The surface covered by the binder lay on an anti-sigma factor antagonist from Spirochaetia, where helical segments and their adjoining loops presented aliphatic side chains among polar and charged ones. The binder was a nanobody, and its residues, like the target's, are numbered sequentially rather than by an antibody scheme. All structures and outcomes were computed, not measured, and real binding may differ.

Target sequence: MQIEVRNLERASILNLKGRLDLEHVARLSESVMEALNRSQKYIVLNMIDVTDISSTGIGRILQLSRECESRGAALALSDPSAVVEYVLDLARLKDIFQIYASDQEALEKLQR

Starting nanobody: EVQLVESGGGLVQAGGSLRLSCVASGINIRSSILAWYRQPPGNERDWVATIVEGLTNYADSVKGRFTVSRDNAKNTLYLQMNSLEPEDTATYYCWDVRRRIWGQGTLVTVSS

The predicted pose of the binder on its target:
């Protein structure tokens, strides 16, 4: 999994590419924690290029969302790929995440 | 080959309890996204509960009465059903979300 980071004034957009599974969740955690250590208040995980998501990947995103909240920040998902949409929908987990159609929508909703 | 085999169904009086089991083979349930569904007689399959890593989620109709859990050593998913009502009468299925594999089902009948 590759992560491309775009830092804005108060937000970081993390473009996730590839598989979000046991072997790659540490990379995600490191990138989110780096954004939090930079005092970012909004973290957006762009998932348009996520090719697979495992139970470990889902659990890690939940942990990171709670970590963001504990630091006064917020985490959202944007532009979920077909596989991410499928897994979250069939698992009935879409209501536990903040999910938006685009990075822009996510930023607008989180900055309210 | 992945297989899911449910057991533990039967006839129980309203207010009673049952524990269903789903034994998995060909997969490791610790790293799986697993769900329970049920199909009441003459109706479609309804979602009951999902378990993924440290997260559980429940349908509103069973929340507080049903508990999903797993025993990784036995590669087994459980559904503890308490305070059963006649409306809980259904065939209960174990479901692997990512692989789209169903078990054969186990029938639960709750008598008034």
């Amino acid at each position: 999994m590759q992560i491309e980071v775009r830092n804005l004034e108060r937000a970081s957009i993390l473009n996730l590419k590839g598989r979000l599974d046991l072997e790659h969740v540490a990379r995600l955690s490191e990138s989110v924690m780096e954004a939090l250590n930079r005092s970012q208040k909004y973290i957006v995980l762009n998932m348009i290029d996520v090719t697979d998501i495992s139970s470990t990947g889902i659990g890690r995103i939940l942990q990171l969302s709670r970590e963001c909240e504990s630091r006064g920040a917020a985490l959202a998902l944007s532009d979920p790929s077909a596989v991410v949409e499928y897994v979250l929908d069939l698992a009935r987990l879409k209501d536990i995440f903040q999910i938006y159609a685009s990075d822009q929508e996510a930023l607008e909703k989180l900055q309210r | 080959e992945v297989q899911l085999v449910e057991s533990g169904g039967g006839l129980v009086q309203a207010g009673g309890s049952l524990r269903l089991s789903c034994v998995a083979s060909g997969i490791n349930i610790r790293s799986s996204i697993l769900a329970w569904y049920r199909q009441p007689p003459g109706n479609e399959r309804d979602w009951v509960a999902t378990i993924v890593e440290g997260l559980t989620n429940y349908a509103d109709s069973v929340k507080g009465r049903f508990t999903v859990s797993r025993d990784n050593a036995k590669n087994t998913l459980y559904l503890q059903m308490n305070s059963l009502e006649p409306e809980d009468t259904a065939t209960y299925y174990c479901w692997d979300v990512r692989r789209r594999i169903w078990g054969q089902g186990t029938l639960v009948t709750v008598s008034s």

Each round mutated the baseline, the best design up to that point. The first introduced I33V in CDR1, where the isoleucine rested against target Ser55 and Ile58. Checked in silico, the mutation looked neutral and was not kept. Valine still met Ser55 and traded Ile58 for target Val87, apparently an even exchange.

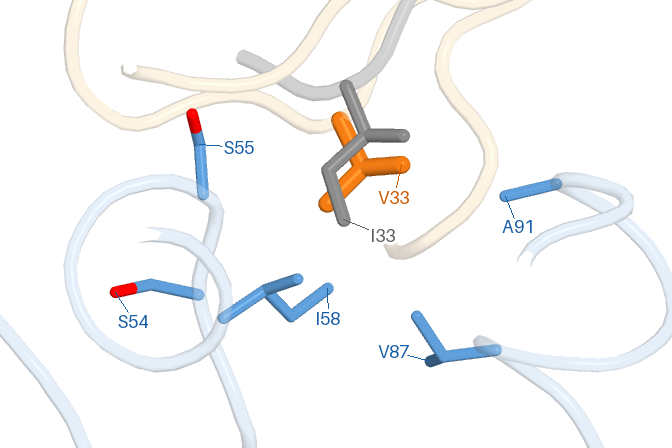
I33V beside target Ser55, Ile58 and Val87, with the old side chain gray, the new one orange and the target residues blue. In every panel, a dashed line is a polar contact in that particular model; the text follows the consensus of the predictions, so the two can differ.

T50S altered a CDR2 threonine that lay against target Ala91 and hydrogen-bonded to its backbone. The variant lost predicted affinity. It could not be placed reliably on the target, but since serine retains the hydroxyl, the missing methyl group may have mattered.

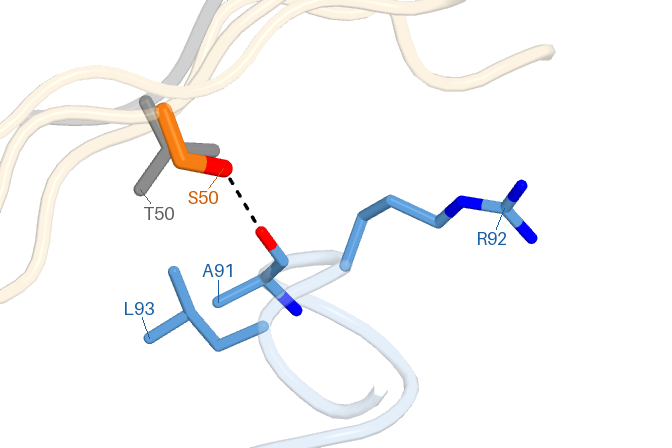
T50S with target Ala91, Arg92 and Leu93.

E53L replaced a CDR2 glutamate that contacted target Ser55, Thr56 and Gly59 and hydrogen-bonded to Thr56. The mutation was a setback for modelled binding. No dependable complex emerged, leaving only the inference that leucine suited this polar patch poorly.

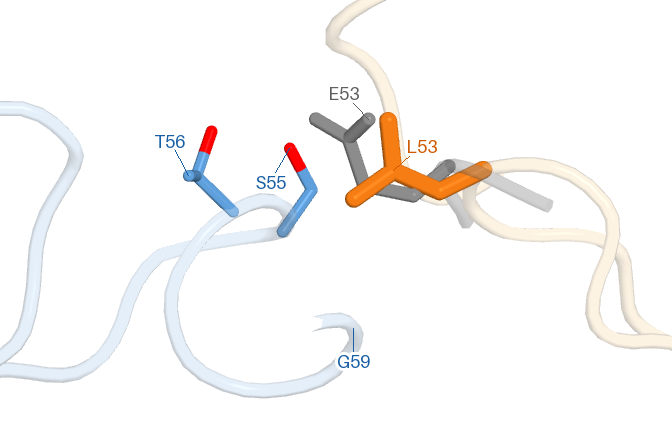
E53L with target Ser55, Thr56 and Gly59.

S32L+L55F changed a CDR1 serine that grazed target Ser55 and a CDR2 leucine that leaned on target Leu62 and Ile96. In silico the pair looked like a large upgrade, and it became the baseline. Binder Leu32 remained peripheral, whereas Phe55 spread across target Gly59, Leu62, Gln63 and Arg66. Elsewhere, binder Thr50, Trp95 and Arg98 gained packing against target Leu93, Leu90 and Val87 respectively, although binder Glu53 lost its hydrogen bond. A ring plausibly fitted the space that glycine leaves on a helix, but the gain could not be assigned to either mutation alone.

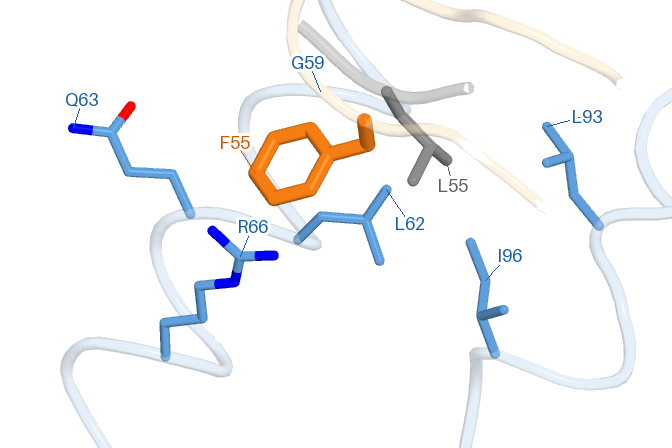
L55F with target Gly59, Leu62, Gln63 and Arg66.

I33L+V52L exchanged binder Ile33, which touched target Ser55, and Val52 of CDR2, which sat against target Ser55, Ile58 and Leu93. The variant lost much of its predicted affinity. Its binding geometry was uncertain; one or both leucines may have been the wrong shape for a close-fitting site.

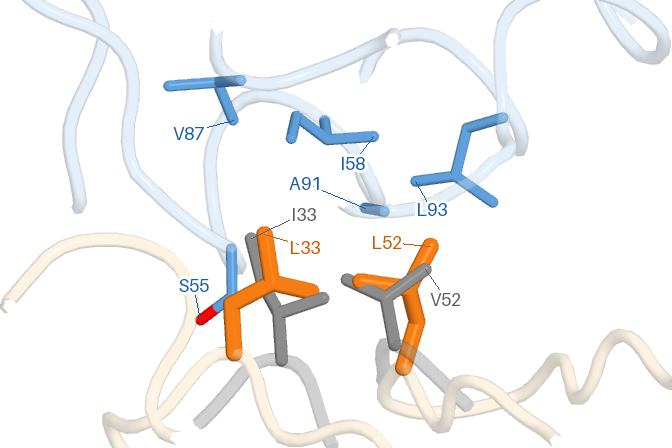
I33L+V52L with target Ser55, Ile58 and Leu93.

E53Q removed the charge from binder Glu53, then lying along target Ser55, Thr56 and Gly59. The change was neutral for computed binding, and the baseline stood. Glutamine preserved these contacts and added a hydrogen bond to Ser55, suggesting that the charge was dispensable.

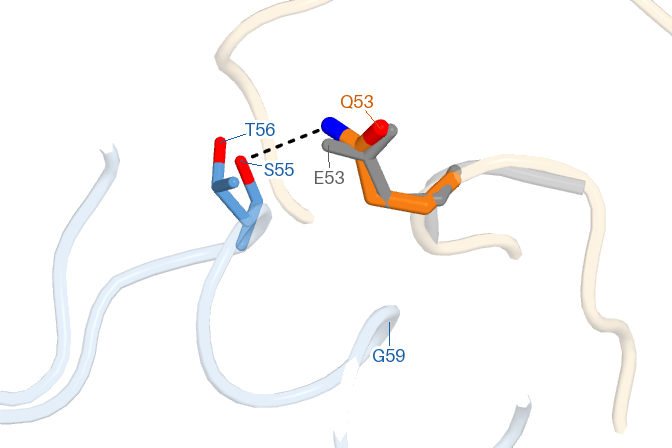
E53Q with target Ser55, Thr56 and Gly59.

R100Q replaced a CDR3 arginine that hydrogen-bonded to target Tyr86 and touched target Leu90. Assessed computationally, it looked like an upgrade and was carried forward. Glutamine made the same contacts, so these did not explain the gain. A shorter, uncharged side chain may simply have made them at lower cost.

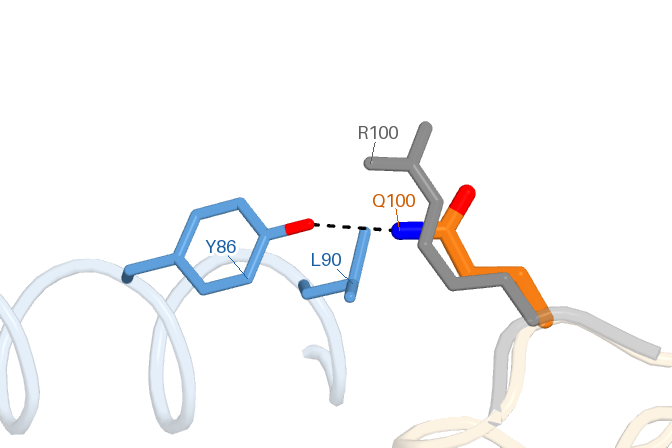
R100Q with target Tyr86 and Leu90.

E53Q was then repeated on the new baseline, where the glutamate still met target Ser55, Thr56 and Gly59. The variant kept about the same predicted affinity and was not adopted. The hydrogen bond to Ser55 reappeared, perhaps doing little more than replacing one to water.

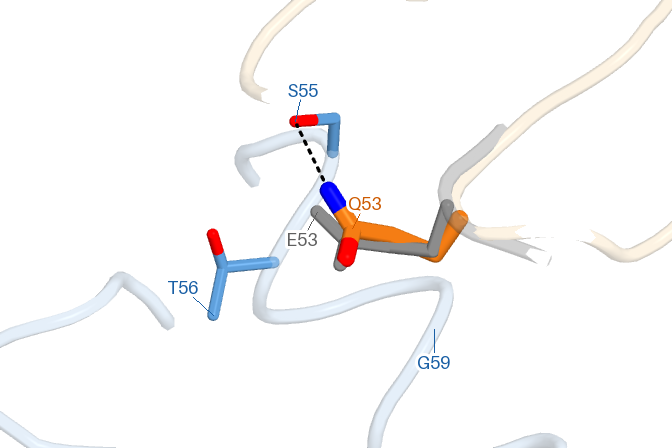
E53Q beside target Ser55, Thr56 and Gly59.

V52N+N57K altered two CDR2 residues. Binder Val52 contacted target Ser55, Ile58 and Leu93, while binder Asn57 touched target Ile96 and hydrogen-bonded to target Asp95 and the Arg92 backbone. Together the mutations were a severe setback for modelled binding. The new Asn52 hydrogen-bonded to target Ser55 but left Leu93, and Lys57 kept the backbone bond and formed a salt bridge with Asp95. Binder Ser31 lost its hydrogen bond, and Phe55 its contact with target Arg66. The added polar interactions probably did not repay placing an amide among hydrophobic residues, though the lysine may also have contributed.

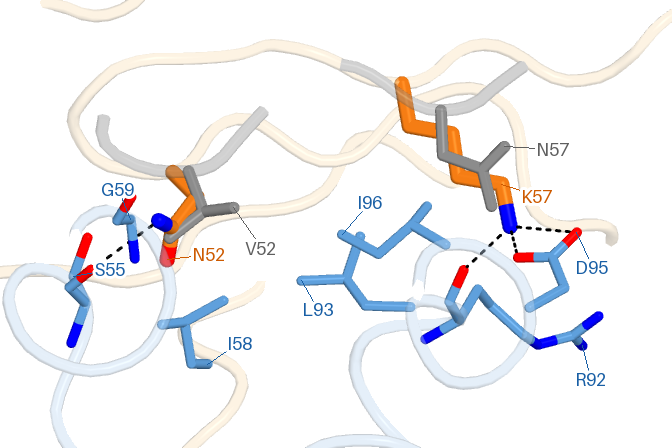
V52N+N57K with target Ser55, Ile58, Arg92, Leu93 and Asp95.

G54E added a side chain at a CDR2 glycine that had made no consistent contact with the target. In silico it looked like an upgrade, and it joined the baseline. The glutamate hydrogen-bonded to target Gln63 and formed a salt bridge with target Arg66, most likely helping by engaging the polar ends of residues that binder Phe55 already touched.

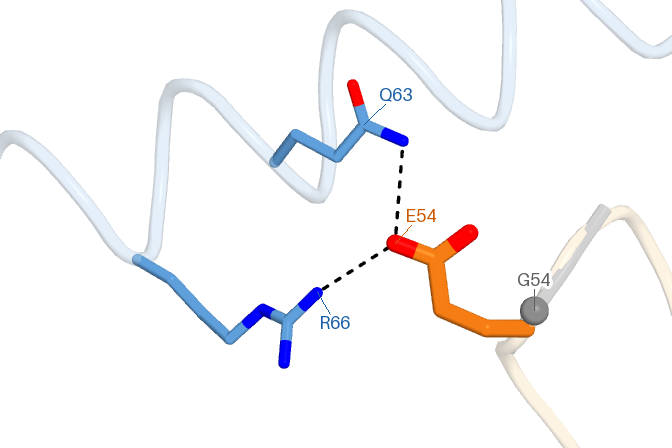
G54E with target Gln63 and Arg66.

T50V+F55L changed binder Thr50, which bonded to the target's Ala91 backbone and contacted Ala91 and Leu93, and binder Phe55, which covered target Gly59, Leu62, Gln63 and Arg66. Predicted affinity fell sharply. Val50 still touched Ala91 but had no hydroxyl to offer, and Leu55 settled against target Leu62, Leu93 and Ile96. Binder Glu54 lost its partners, and binder Asn57 its bond to target Asp95. Either mutation could have unsettled the loop.

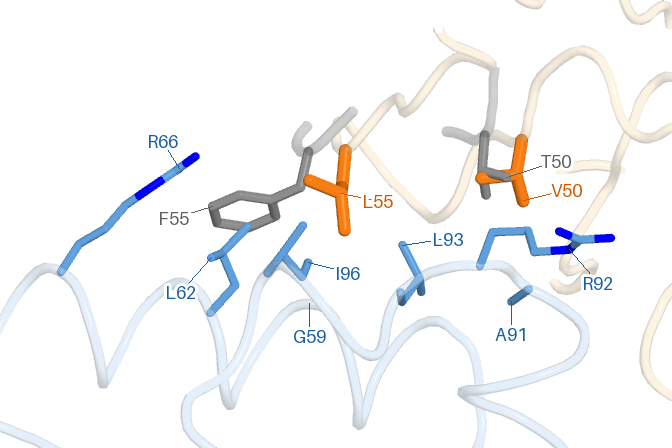
T50V+F55L with target Leu62, Arg66, Ala91 and Leu93.

F55T removed only the binder's ring, which spanned the target helix from Gly59 to Arg66. It was a major setback for computed binding. Threonine reached only target Leu62, and binder Glu54 again parted from target Gln63 and Arg66, suggesting that the ring had helped to position its neighbour.

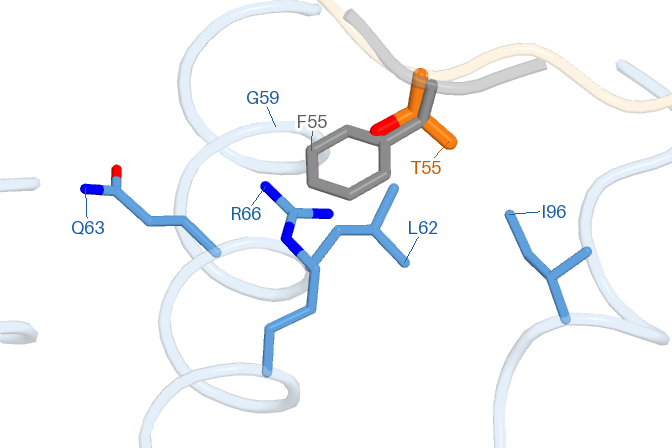
F55T with target Gly59, Leu62, Gln63 and Arg66.

F55W enlarged the same ring on the same stretch of helix. Checked computationally, it looked like a downgrade. Tryptophan retained target Leu62, Gln63 and Arg66 but not Gly59, and the interactions of binder Glu54 disappeared. The bulkier ring perhaps held the loop away from the helix.

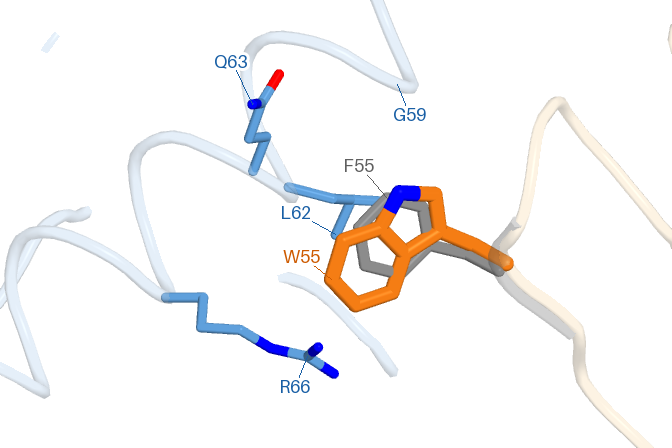
F55W with target Gly59, Leu62, Gln63 and Arg66.

Q100V replaced the CDR3 glutamine that bonded to target Tyr86 and rested on target Leu90. The variant suffered a large loss of predicted affinity. Valine made no lasting contact, presumably lacking the reach and the polar tip shared by glutamine and arginine.

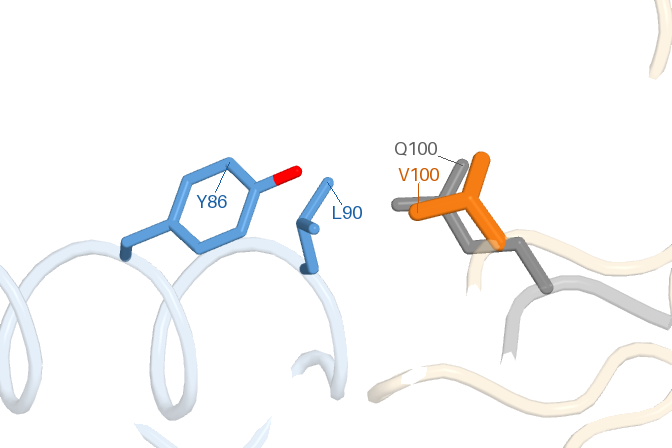
Q100V with target Tyr86 and Leu90.

E53N put a shorter amide in place of binder Glu53, which now lay against target Ser55 and Gly59. It was a large setback for modelled binding. Asparagine bonded to the Ser55 backbone but gave up the packing. Taken with the leucine and glutamine variants, this implied a need for both length and polarity.

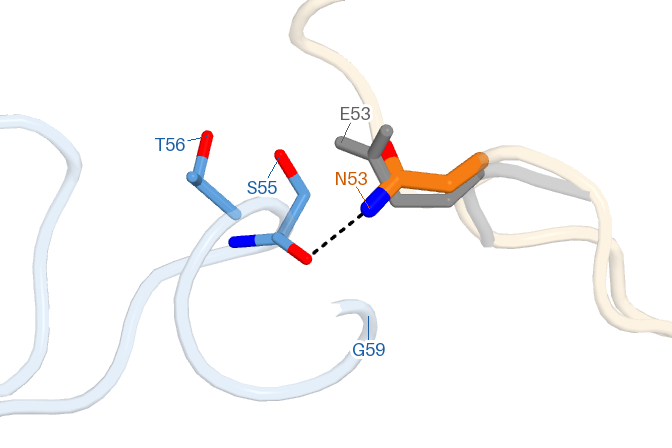
E53N with target Ser55, Thr56 and Gly59.

S31Y+F55N changed Ser31 of CDR1, whose backbone bonded to target Ser55, and binder Phe55, still covering target Gly59, Leu62, Gln63 and Arg66. In silico the pair looked about even with the baseline, which was retained. Tyr31 preserved the backbone bond, while Asn55 touched Leu62 and hydrogen-bonded to Arg66. Binder Glu54 lost Gln63 but, unlike in the other replacements of Phe55, kept its salt bridge. Continued engagement of Arg66 may have offset the missing ring, although compensation by the tyrosine could not be excluded.

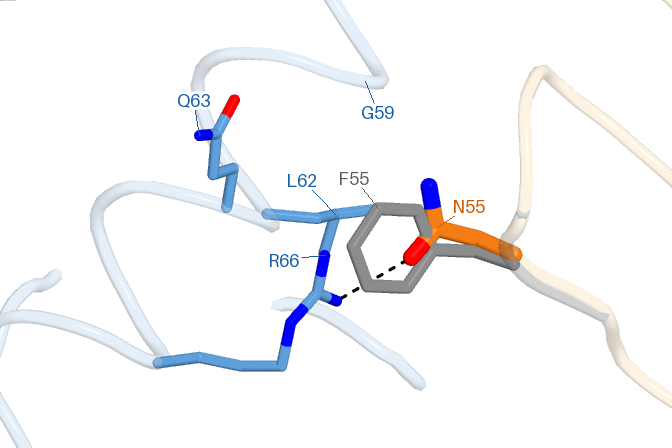
F55N with target Gly59, Leu62, Gln63 and Arg66.

T50F+R98N altered binder Thr50, seated against target Ala91 and Leu93, and Arg98 of CDR3, which formed a salt bridge with target Asp52, bonded to the target's Ile53 backbone and touched its Val87. The variant lost a great deal of predicted affinity. No trustworthy arrangement of the complex was obtained. Crowding by the ring and loss of the charge pair were both plausible causes.

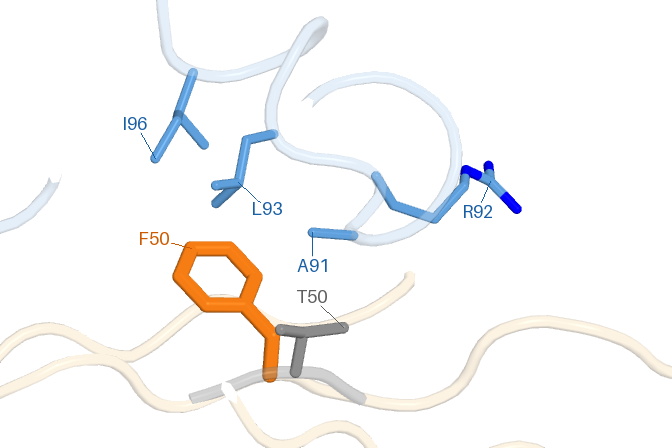
T50F with target Ala91, Arg92, Leu93 and Ile96.

T50S+E54D trimmed the same threonine beside target Ala91 and Leu93 and shortened binder Glu54, the partner of target Gln63 and Arg66. The combination was a setback for computed binding. Serine kept the bond to the Ala91 backbone but lost the packing, and aspartate made no stable contact. Each side chain seemed one carbon too small, though their shares of the loss were not separated.

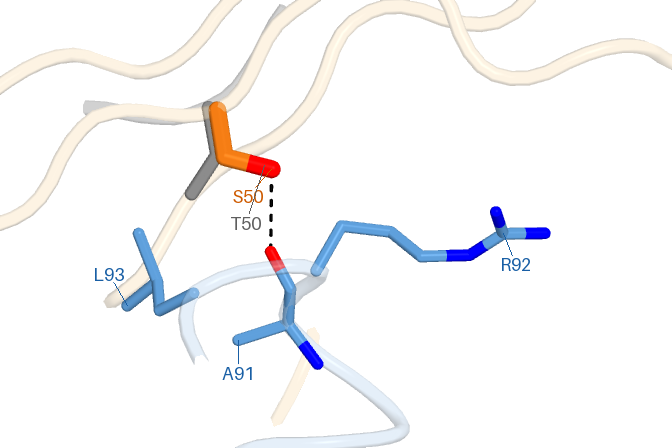
T50S beside target Ala91, Arg92 and Leu93.

The best design overall carried S32L+G54E+L55F+R100Q. It was predicted to bind far better than the starting nanobody, and its interface was modelled with confidence.

Final nanobody: EVQLVESGGGLVQAGGSLRLSCVASGINIRSLILAWYRQPPGNERDWVATIVEEFTNYADSVKGRFTVSRDNAKNTLYLQMNSLEPEDTATYYCWDVRRQIWGQGTLVTVSS

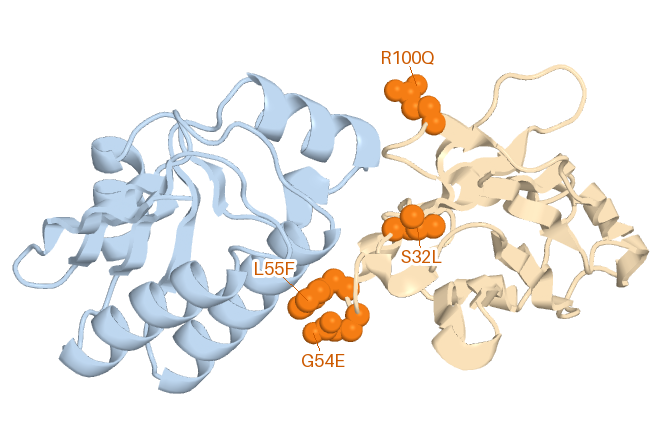
The whole final complex, with the target pale blue, the binder pale orange and the side chains that differ from the start as orange spheres.

The predictions favoured a binder whose CDR2 carried much of the interface. Against the target helix bearing Gly59, Leu62, Gln63 and Arg66, they preferred phenylalanine at binder position 55 beside a glutamate at 54, long enough to reach the arginine. Asparagine at 55 was tolerated in its one test, alongside S31Y. Around target Ile58, Ala91 and Leu93, they favoured compact, branched binder residues: Thr50, with both its hydroxyl and its methyl, and the hydrophobic Val52. Binder position 53 called for a long polar side chain, glutamate or glutamine, and position 100 did best with glutamine facing target Tyr86. Binder Asn57 and Arg98 paired with target Asp95 and Asp52 respectively, though neither was tested alone.

The models disfavoured serine at binder position 50, leucine or asparagine at 53, threonine or tryptophan at 55, and valine at 100. Less certainly, because the evidence came from paired mutations, they also argued against valine or phenylalanine at 50, a larger or polar residue at 52, and a shorter acid at 54.